Client: This site on the MAE-28990/MAE-18760-like HEPN domain-containing protein mixes aromatic side chains with charged ones. How does a minibinder cover the greasy parts without stranding the charges?

Target: MRHEEVEEDLWPLICDFFFWFSRFESALKENNWLQSKTVNATALADWKGFVEAYGGDYVPSNAAGRLVVANPQKQIVGDAGLTFTEVTFTDSASQLDRVTLLLKTVRNNLFHGGKHGSAYWDDPERIRLLLPLCITVLGELAEFGGMQADYTGYY

Starting binder, 82 residues: MRRLSIREFKKVLRPMVEAFFDSARDPDDYDDGNGLDAESIDLFFEYLAYFINNGEPSKNFSPEEKEELPRYLSRLIEEKSQ

Predicted structure:
């Protein structure tokens, strides 16, 4: 059943974001960023390993800086059910850690969080701001990590 | 993106399905380790249908070329749902 609250002009943007997010995770896996390398284990992308390896060298782009300023909210369990809070960072979090957490927060809120997605979808102008930034940053991170060929490559 | 064959397009679809199911089971992304519910799955199917019909790699496939995609997706989703 379609979620009737999704505005027509947002569908292409949401699909592009999900597509490029999936390309980035596929690139992580192809470049051996795997949470488990045990034979027959589920191949889960190791975002933490990527961040640990490259966090010291990462300098955020203008798009990444704008994403951090926009500070996407994450869904949490509240007293009356699901609610949202700001994503917070420790003083020790690298800039790459912050950027990747915000990318995953946007993905989770769009596809896995919020019943009917209504709370997150209630601000379509914020979504129109966030998703192009996320798509740009995903491409930048793929290049930064030397994964551009697997990210955009022909199959 | 250049025009893809159906076989190449299936390789585009697999990571999209994997990203949806695998991330929902990743405890680093969810406190209870479970991001799936029926509405999320239904919404994901709507996004895939839109992408197949309107995305740049796929919008120019003939109806005959597209006919095998629902069967492929059903197998892939069943595989990832285990």
């Amino acid at each position: 059943m379609r979620h009737e609250e999704v505005e027509e002009d947002l569908w292409p943007l949401i699909c592009d974001f999900f597509f490029w997010f999936s390309r980035f995770e596929s690139a992580l896996k192809e470049n051996n960023w795997l949470q488990s390398k045990t034979v027959n284990a589920t191949a889960l992308a190791d975002w933490k390993g990527f961040v640990e390896a490259y966090g010291g060298d990462y300098v955020p782009s203008n798009a990444a800086g704008r994403l951090v300023v926009a500070n996407p909210q994450k869904q949490i369990v509240g007293d009356a059910g699901l609610t949202f809070t700001e994503v917070t960072f420790t003083d020790s979090a690298s800039q790459l850690d912050r950027v990747t957490l915000l990318l995953k927060t946007v993905r989770n809120n769009l596809f896995h969080g919020g019943k009917h997605g209504s709370a997150y979808w209630d601000d379509p102008e914020r979504i129109r701001l966030l998703l192009p930034l996320c798509i740009t940053v995903l491409g930048e991170l793929a290049e930064f990590g030397g994964m551009q060929a697997d990210y955009t490559g022909y199959y | 993106m250049r025009r893809l064959s159906i076989r190449e397009f299936k390789k585009v679809l697999r990571p999209m399905v994997e990203a949806f199911f695998d991330s929902a089971r990743d405890p680093d992304d969810y406190d209870d380790g479970n991001g799936l519910d029926a509405e999320s799955i239904d919404l994901f199917f709507e996004y895939l249908a839109y992408f197949i019909n309107n995305g740049e790699p796929s919008k120019n496939f003939s109806p005959e070329e597209k006919e095998e995609l629902p069967r492929y997706l059903s197998r892939l989703i069943e595989e990832k749902s285990q």

Consultant: We can take it swap by swap, comparing each variant with the running best. Every structure and verdict here is computed, and none comes from an experiment.

Client: Binder P15 rests on target S26, F20 on target F111, and E39 grazes target K115. Is P15->K with F20->L and E39->F worth pursuing?

Consultant: No, it is predicted to bind far worse. It has no reliable placement on the target, and the three swaps cannot be judged separately.

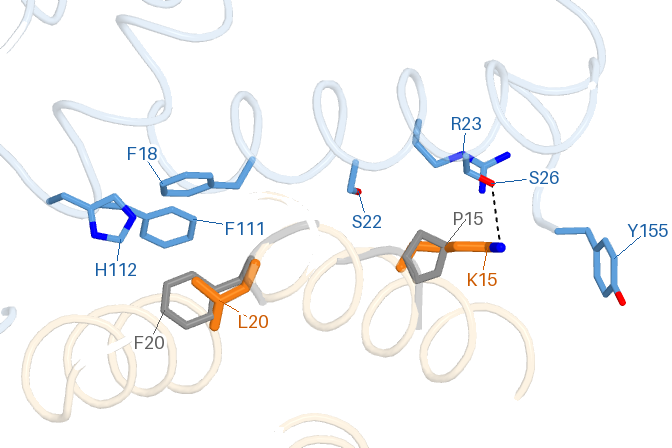
P15->K and F20->L near target S26 and F111, with old side chains gray, new ones orange and target residues blue. Here and below, any dashes link polar atoms that lie close in one sampled model; only those that persist from model to model count as bonds in the text.

Client: Binder A19 touches target S22, while D32 has no steady partner. With A19->V and D32->L, would binding remain the same?

Consultant: No, predicted binding increases, making this the running best. V19 reaches target F18, F21, S22, E25 and R107, and L32 meets target H112. Added nonpolar contact probably helps, though either swap could be responsible.

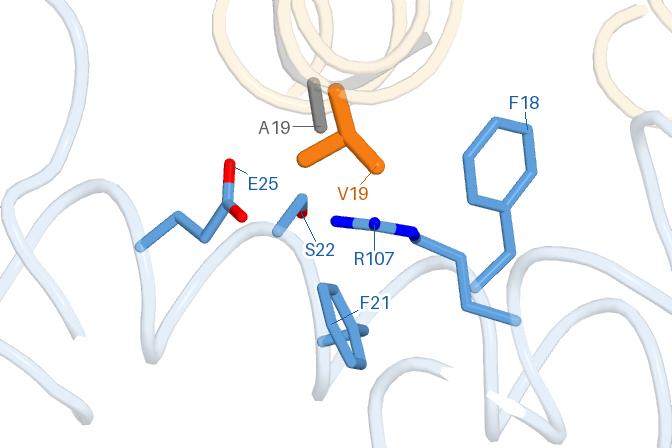
A19->V with target F18, F21, S22, E25 and R107.

Client: Binder F20 lies against target F111 and H112, and its backbone hydrogen-bonds to H112. Is F20->H a better binder?

Consultant: No, a far poorer one in the prediction, with no trustworthy pose. Histidine keeps a ring but is more polar, so this spot probably needs a hydrophobic side chain.

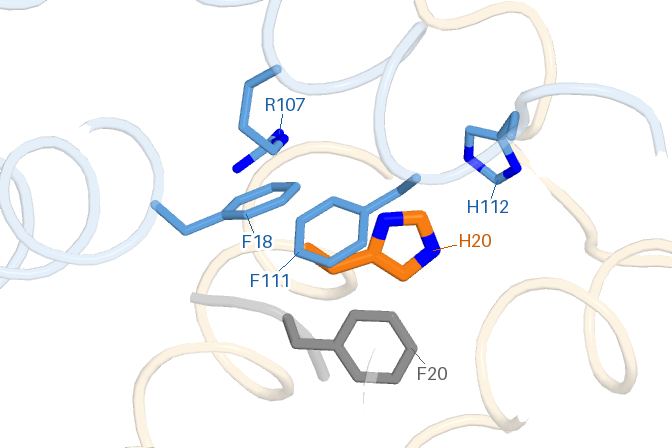
F20->H with target F18, R107, F111 and H112.

Client: Binder P15 touches target S22 and S26, D22 pairs with target K29 and touches L44, and Y50 covers target W11, P12 and C15. Would P15->H, D22->S and Y50->H mature affinity?

Consultant: No, predicted affinity erodes severely, and the pose is uncertain. Giving up a salt bridge or shrinking the aromatic cover could each contribute.

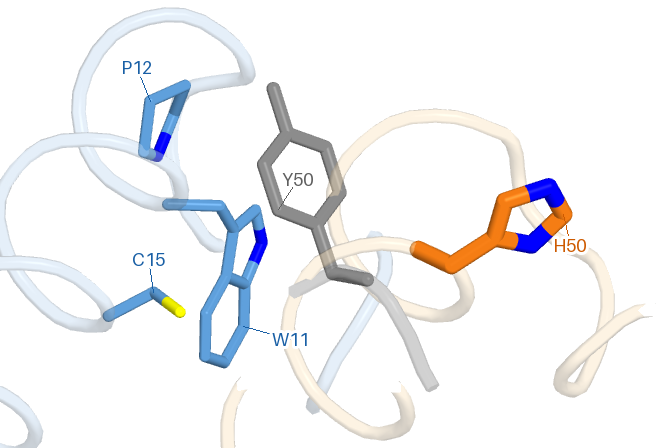
Y50->H with target W11, P12 and C15.

Client: Binder F44 sits against target F18. Does F44->Y make a weaker binder?

Consultant: It is predicted to be stronger, in fact, and becomes the running best. Y44 touches both target F18 and F111, although binder Y47 loses its contact with F111. Spanning the two rings may explain the gain; the new hydroxyl shows no hydrogen bond to the target.

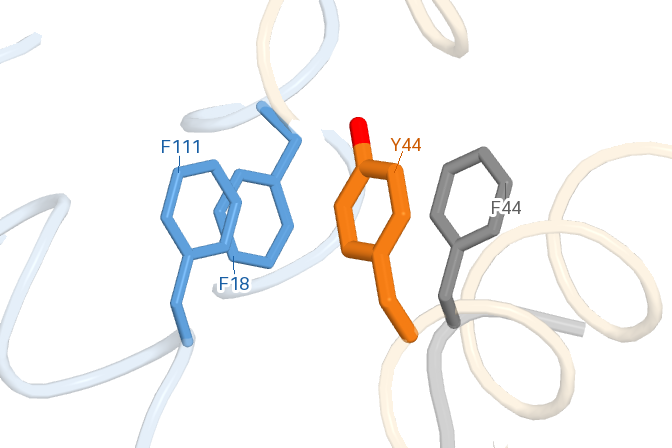
F44->Y with target F18 and F111.

Client: Binder M16 nestles against target F18, F19 and S22. Would M16->K help or hurt?

Consultant: It hurts predicted binding badly, leaving no dependable pose. Lysine is similarly long and flexible, but burying its charge against two phenylalanines is probably costly.

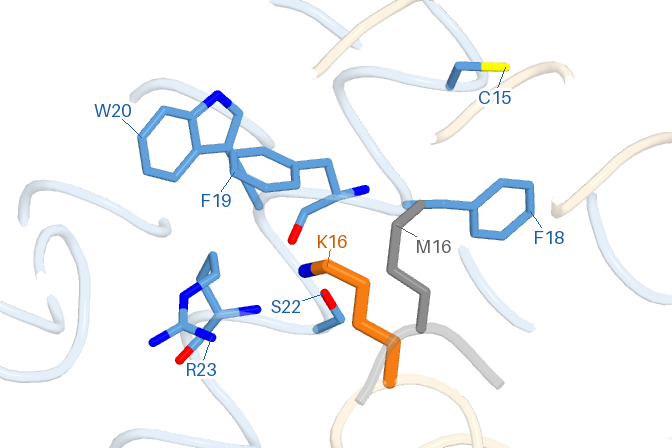
M16->K, laid onto the earlier design's pose, with target F18, F19 and S22.

Client: Binder E8 brushes target Y154, V19 contacts target F21, S22, E25 and F111, and S40 hydrogen-bonds to that F111's backbone. Is E8->L with V19->Y and S40->Y worth pursuing?

Consultant: No, binding is expected to be much worse, and no convincing complex emerges. Two bulky tyrosines may crowd the interface, but neither is isolated here.

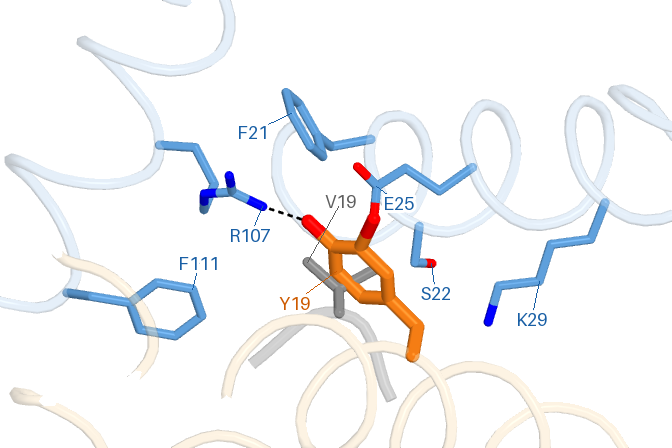
V19->Y with target F21, S22, E25 and F111.

Client: Binder L4 touches target Y154 and Y155, S23 touches target F111, and L43 skims target M1, L110 and G113. Would L4->M, S23->A and L43->H leave binding the same?

Consultant: No, modelled binding increases, and all three join the running best. M4 keeps target Y155, A23 keeps target F111, and H43 settles against target H3 and G113. A snugger fit at position 43 is plausible, but the credit belongs to the set.

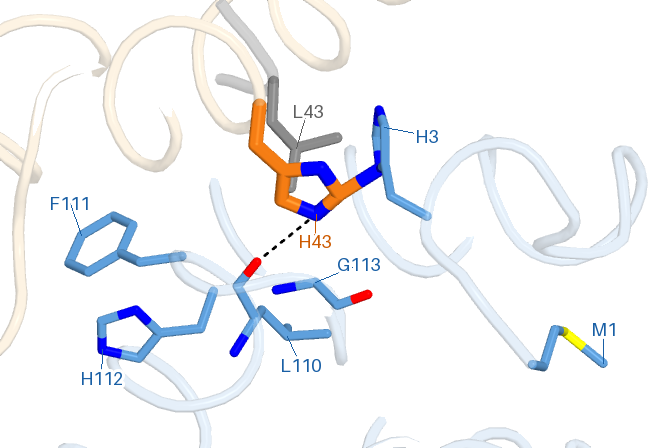
L43->H with target M1, H3, L110 and G113.

Client: Binder V12 contacts target F19, M16 contacts target F18, F19 and S22, and R25 grazes target L44. Do V12->Q, M16->F and R25->N give a better binder?

Consultant: No, a much poorer one by prediction. Q12 moves to target C15, F16 moves to target I14, C15 and F18, and N25 still only grazes L44. Both Q12 and F16 let go of target F19, which may be the main cost.

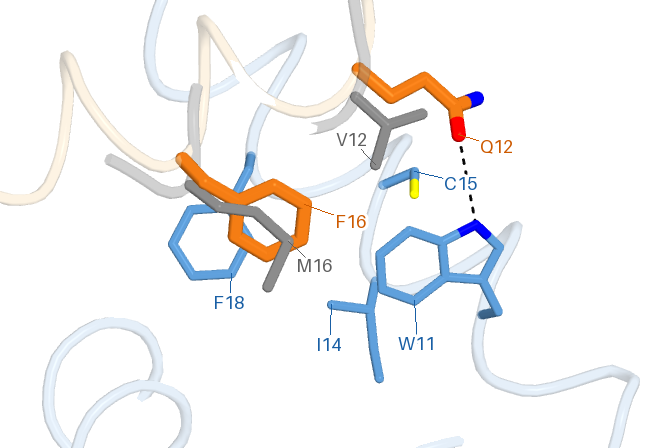
M16->F and V12->Q, with the old binder laid onto the new pose, beside target I14, C15 and F18.

Client: Binder D22 pairs with target K29 and touches L44, but sits near the like charge of target E25. Binder Y47 contacts target W11, I14 and F18. Are D22->I and Y47->F affinity-maturing?

Consultant: No, computed affinity falls steeply and the pose shifts. I22 forfeits the salt bridge, F47 meets target W11 and W121, and binder V12 and M16 leave target F19. Removing the repulsion seems not to offset these losses.

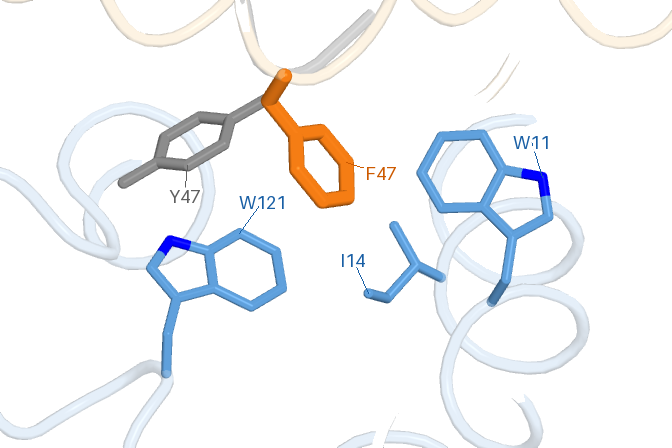
Y47->F, with the old binder laid onto the new pose, beside target W11, I14 and W121.

Client: Binder A23 touches target F111, and Y44 spans target F18 and F111. Do A23->Y and Y44->V weaken the binder?

Consultant: Yes, greatly, according to the prediction. Y23 adds target R107, N108 and a hydrogen bond to H112, but V44 no longer reaches target F18. Losing that ring contact may outweigh the additions, or Y23 may be too bulky.

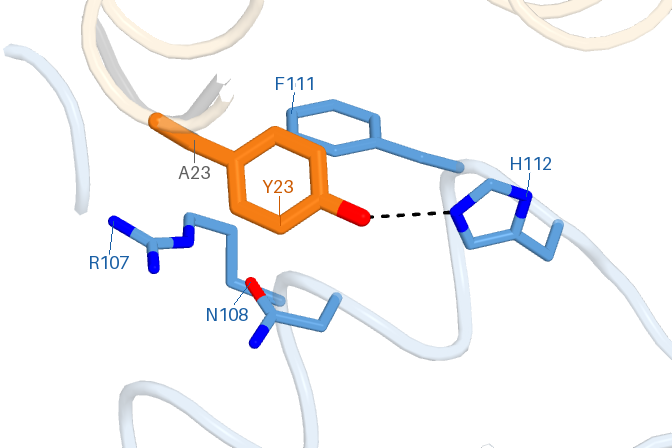
A23->Y with target R107, N108, F111 and H112.

Client: Binder D31, in a loop, only brushes target K74. Would D31->E help or hurt?

Consultant: Neither, really: predicted binding is about level, so the running best stays. E31 keeps the charge and the same faint contact, which probably explains why little changes.

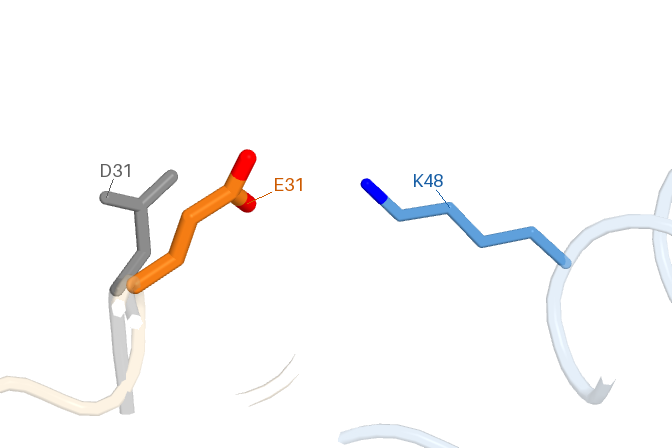
D31->E with target K48.

Client: Binder R25 grazes target L44, D28 pairs with target K48 near D46, and F51 touches target C15. Is R25->E with D28->E and F51->G worth pursuing?

Consultant: No, it is predicted to bind far worse, in a shifted pose. E25 remains marginal, E28 loses the salt bridge but stays near the negative target D46, and G51 has only a faint contact with target W11. Lost charge pairing and lost packing could both matter.

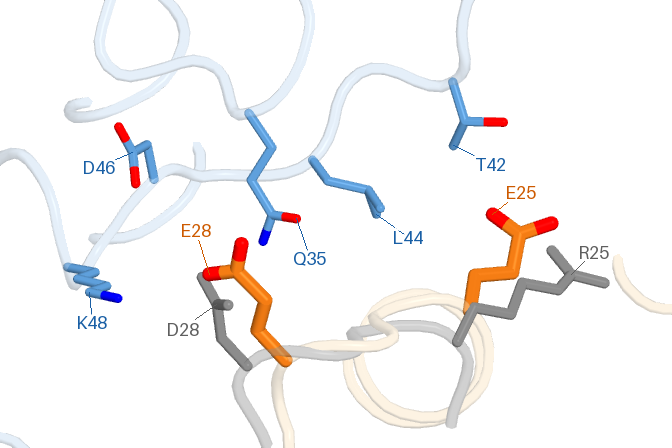
D28->E and R25->E with target T42, L44, D46 and K48.

Client: Binder P15 skims target S22, R23 and S26, F20 rests on target F111, and S40 hydrogen-bonds to target H112 and K115. With P15->Q, F20->L and S40->I, would binding hold steady?

Consultant: No, it is predicted to increase, giving a new running best. Q15 hydrogen-bonds to target R23 and S26, L20 keeps target F111, and I40 lies against target H112. Glutamine offers polar bonding that proline's side chain cannot, though its share is unknown. F20->L also belonged to the first variant, so a group's poor result need not condemn each member.

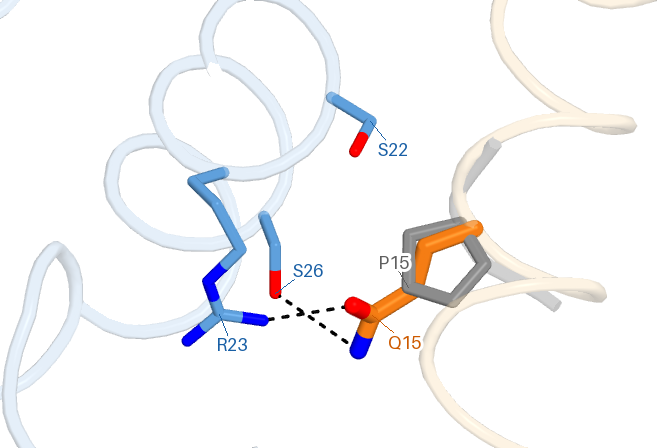
P15->Q with target S22, R23 and S26.

Client: Binder E18 pairs with target K29, H43 brushes target F111 and G113, and F51 covers target C15 and F19. Is the version with E18->W, H43->L and F51->M a better binder?

Consultant: No, it is modelled as far poorer. W18 finds no steady partner, L43 makes only glancing contacts, and M51 keeps target F19 but loses C15. The lost salt bridge is one plausible cause.

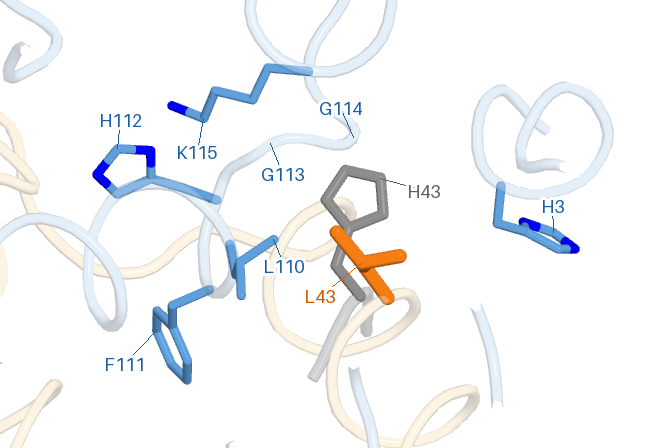
H43->L with target H3, L110, F111 and G113.

Client: Binder V19 fits against target F21, S22 and R107, while D28 pairs with target K48. Would V19->Y and D28->E mature affinity?

Consultant: No, predicted affinity drops sharply, and the binder sits differently. Y19 hydrogen-bonds to target E25 but leaves F21 and R107, while E28 has no lasting contact. Tyrosine may be too large here, and glutamate's extra carbon may misplace its charge.

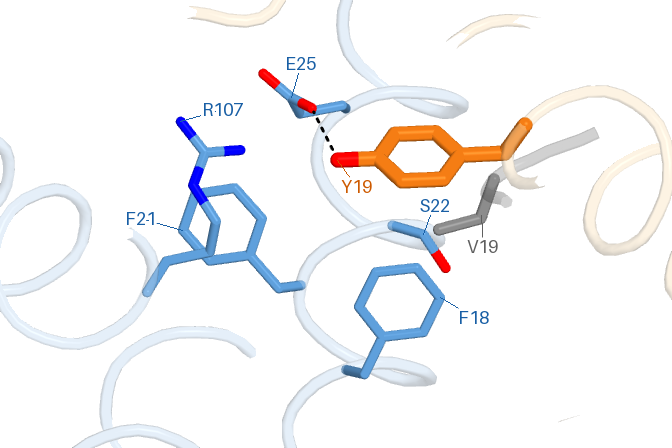
V19->Y, with the old binder laid onto the new pose, beside target F21, S22, E25 and R107.

Client: Binder Y30 leans on target K74. Does Y30->P make a weaker binder?

Consultant: Not weaker, just about equivalent in the prediction, so it is not carried forward. P30 touches target L101 and K104 instead, perhaps an even trade.

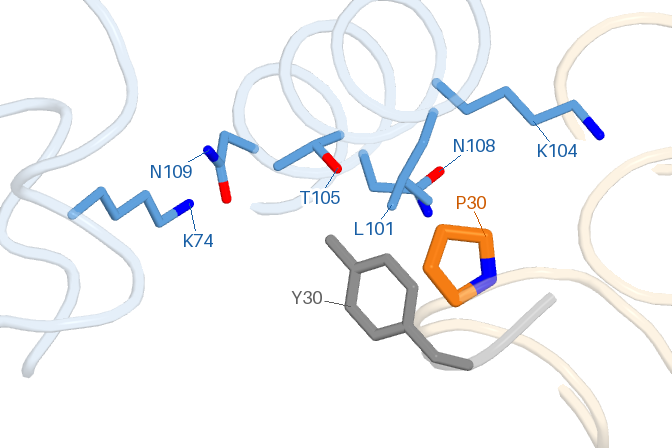
Y30->P with target K74, L101 and K104.

Client: Which design is best overall?

Consultant: The one combining L4->M, P15->Q, A19->V, F20->L, S23->A, D32->L, S40->I, L43->H and F44->Y. It is predicted to bind far better than the start, with a confidently modelled interface.

Final binder: MRRMSIREFKKVLRQMVEVLFDAARDPDDYDLGNGLDAEIIDHYFEYLAYFINNGEPSKNFSPEEKEELPRYLSRLIEEKSQ

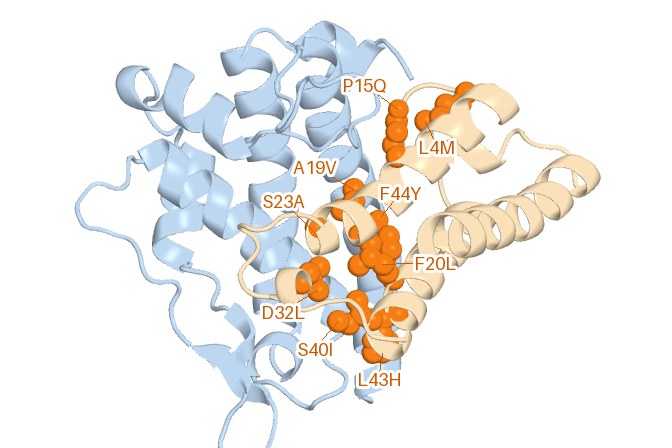
The final complex, target pale blue and binder pale orange, with side chains that differ from the start as orange spheres.

Client: So what does this target want?

Consultant: The predictions favor hydrophobic cover for its aromatic face: binder V12 and M16 on target F19, M16 and Y44 on target F18, and L20 and Y44 on target F111. Binder Y47, Y50 and F51 lay rings across the patch around target W11 and C15, while compact V19 fits beside target F21.

Around that core they favor matched polar partners: binder Q15 with target R23 and S26, E18 and D22 with target K29, and the short D28 with target K48. Binder loop positions 30 and 31 tolerate the swaps tried.

They most clearly disfavor lysine at binder position 16 and histidine at 20, each tried alone. Tyrosine at 19, smaller side chains at 44 or 51, and broken salt bridges to target K29 or K48 also look worth avoiding, though that evidence comes from combined swaps.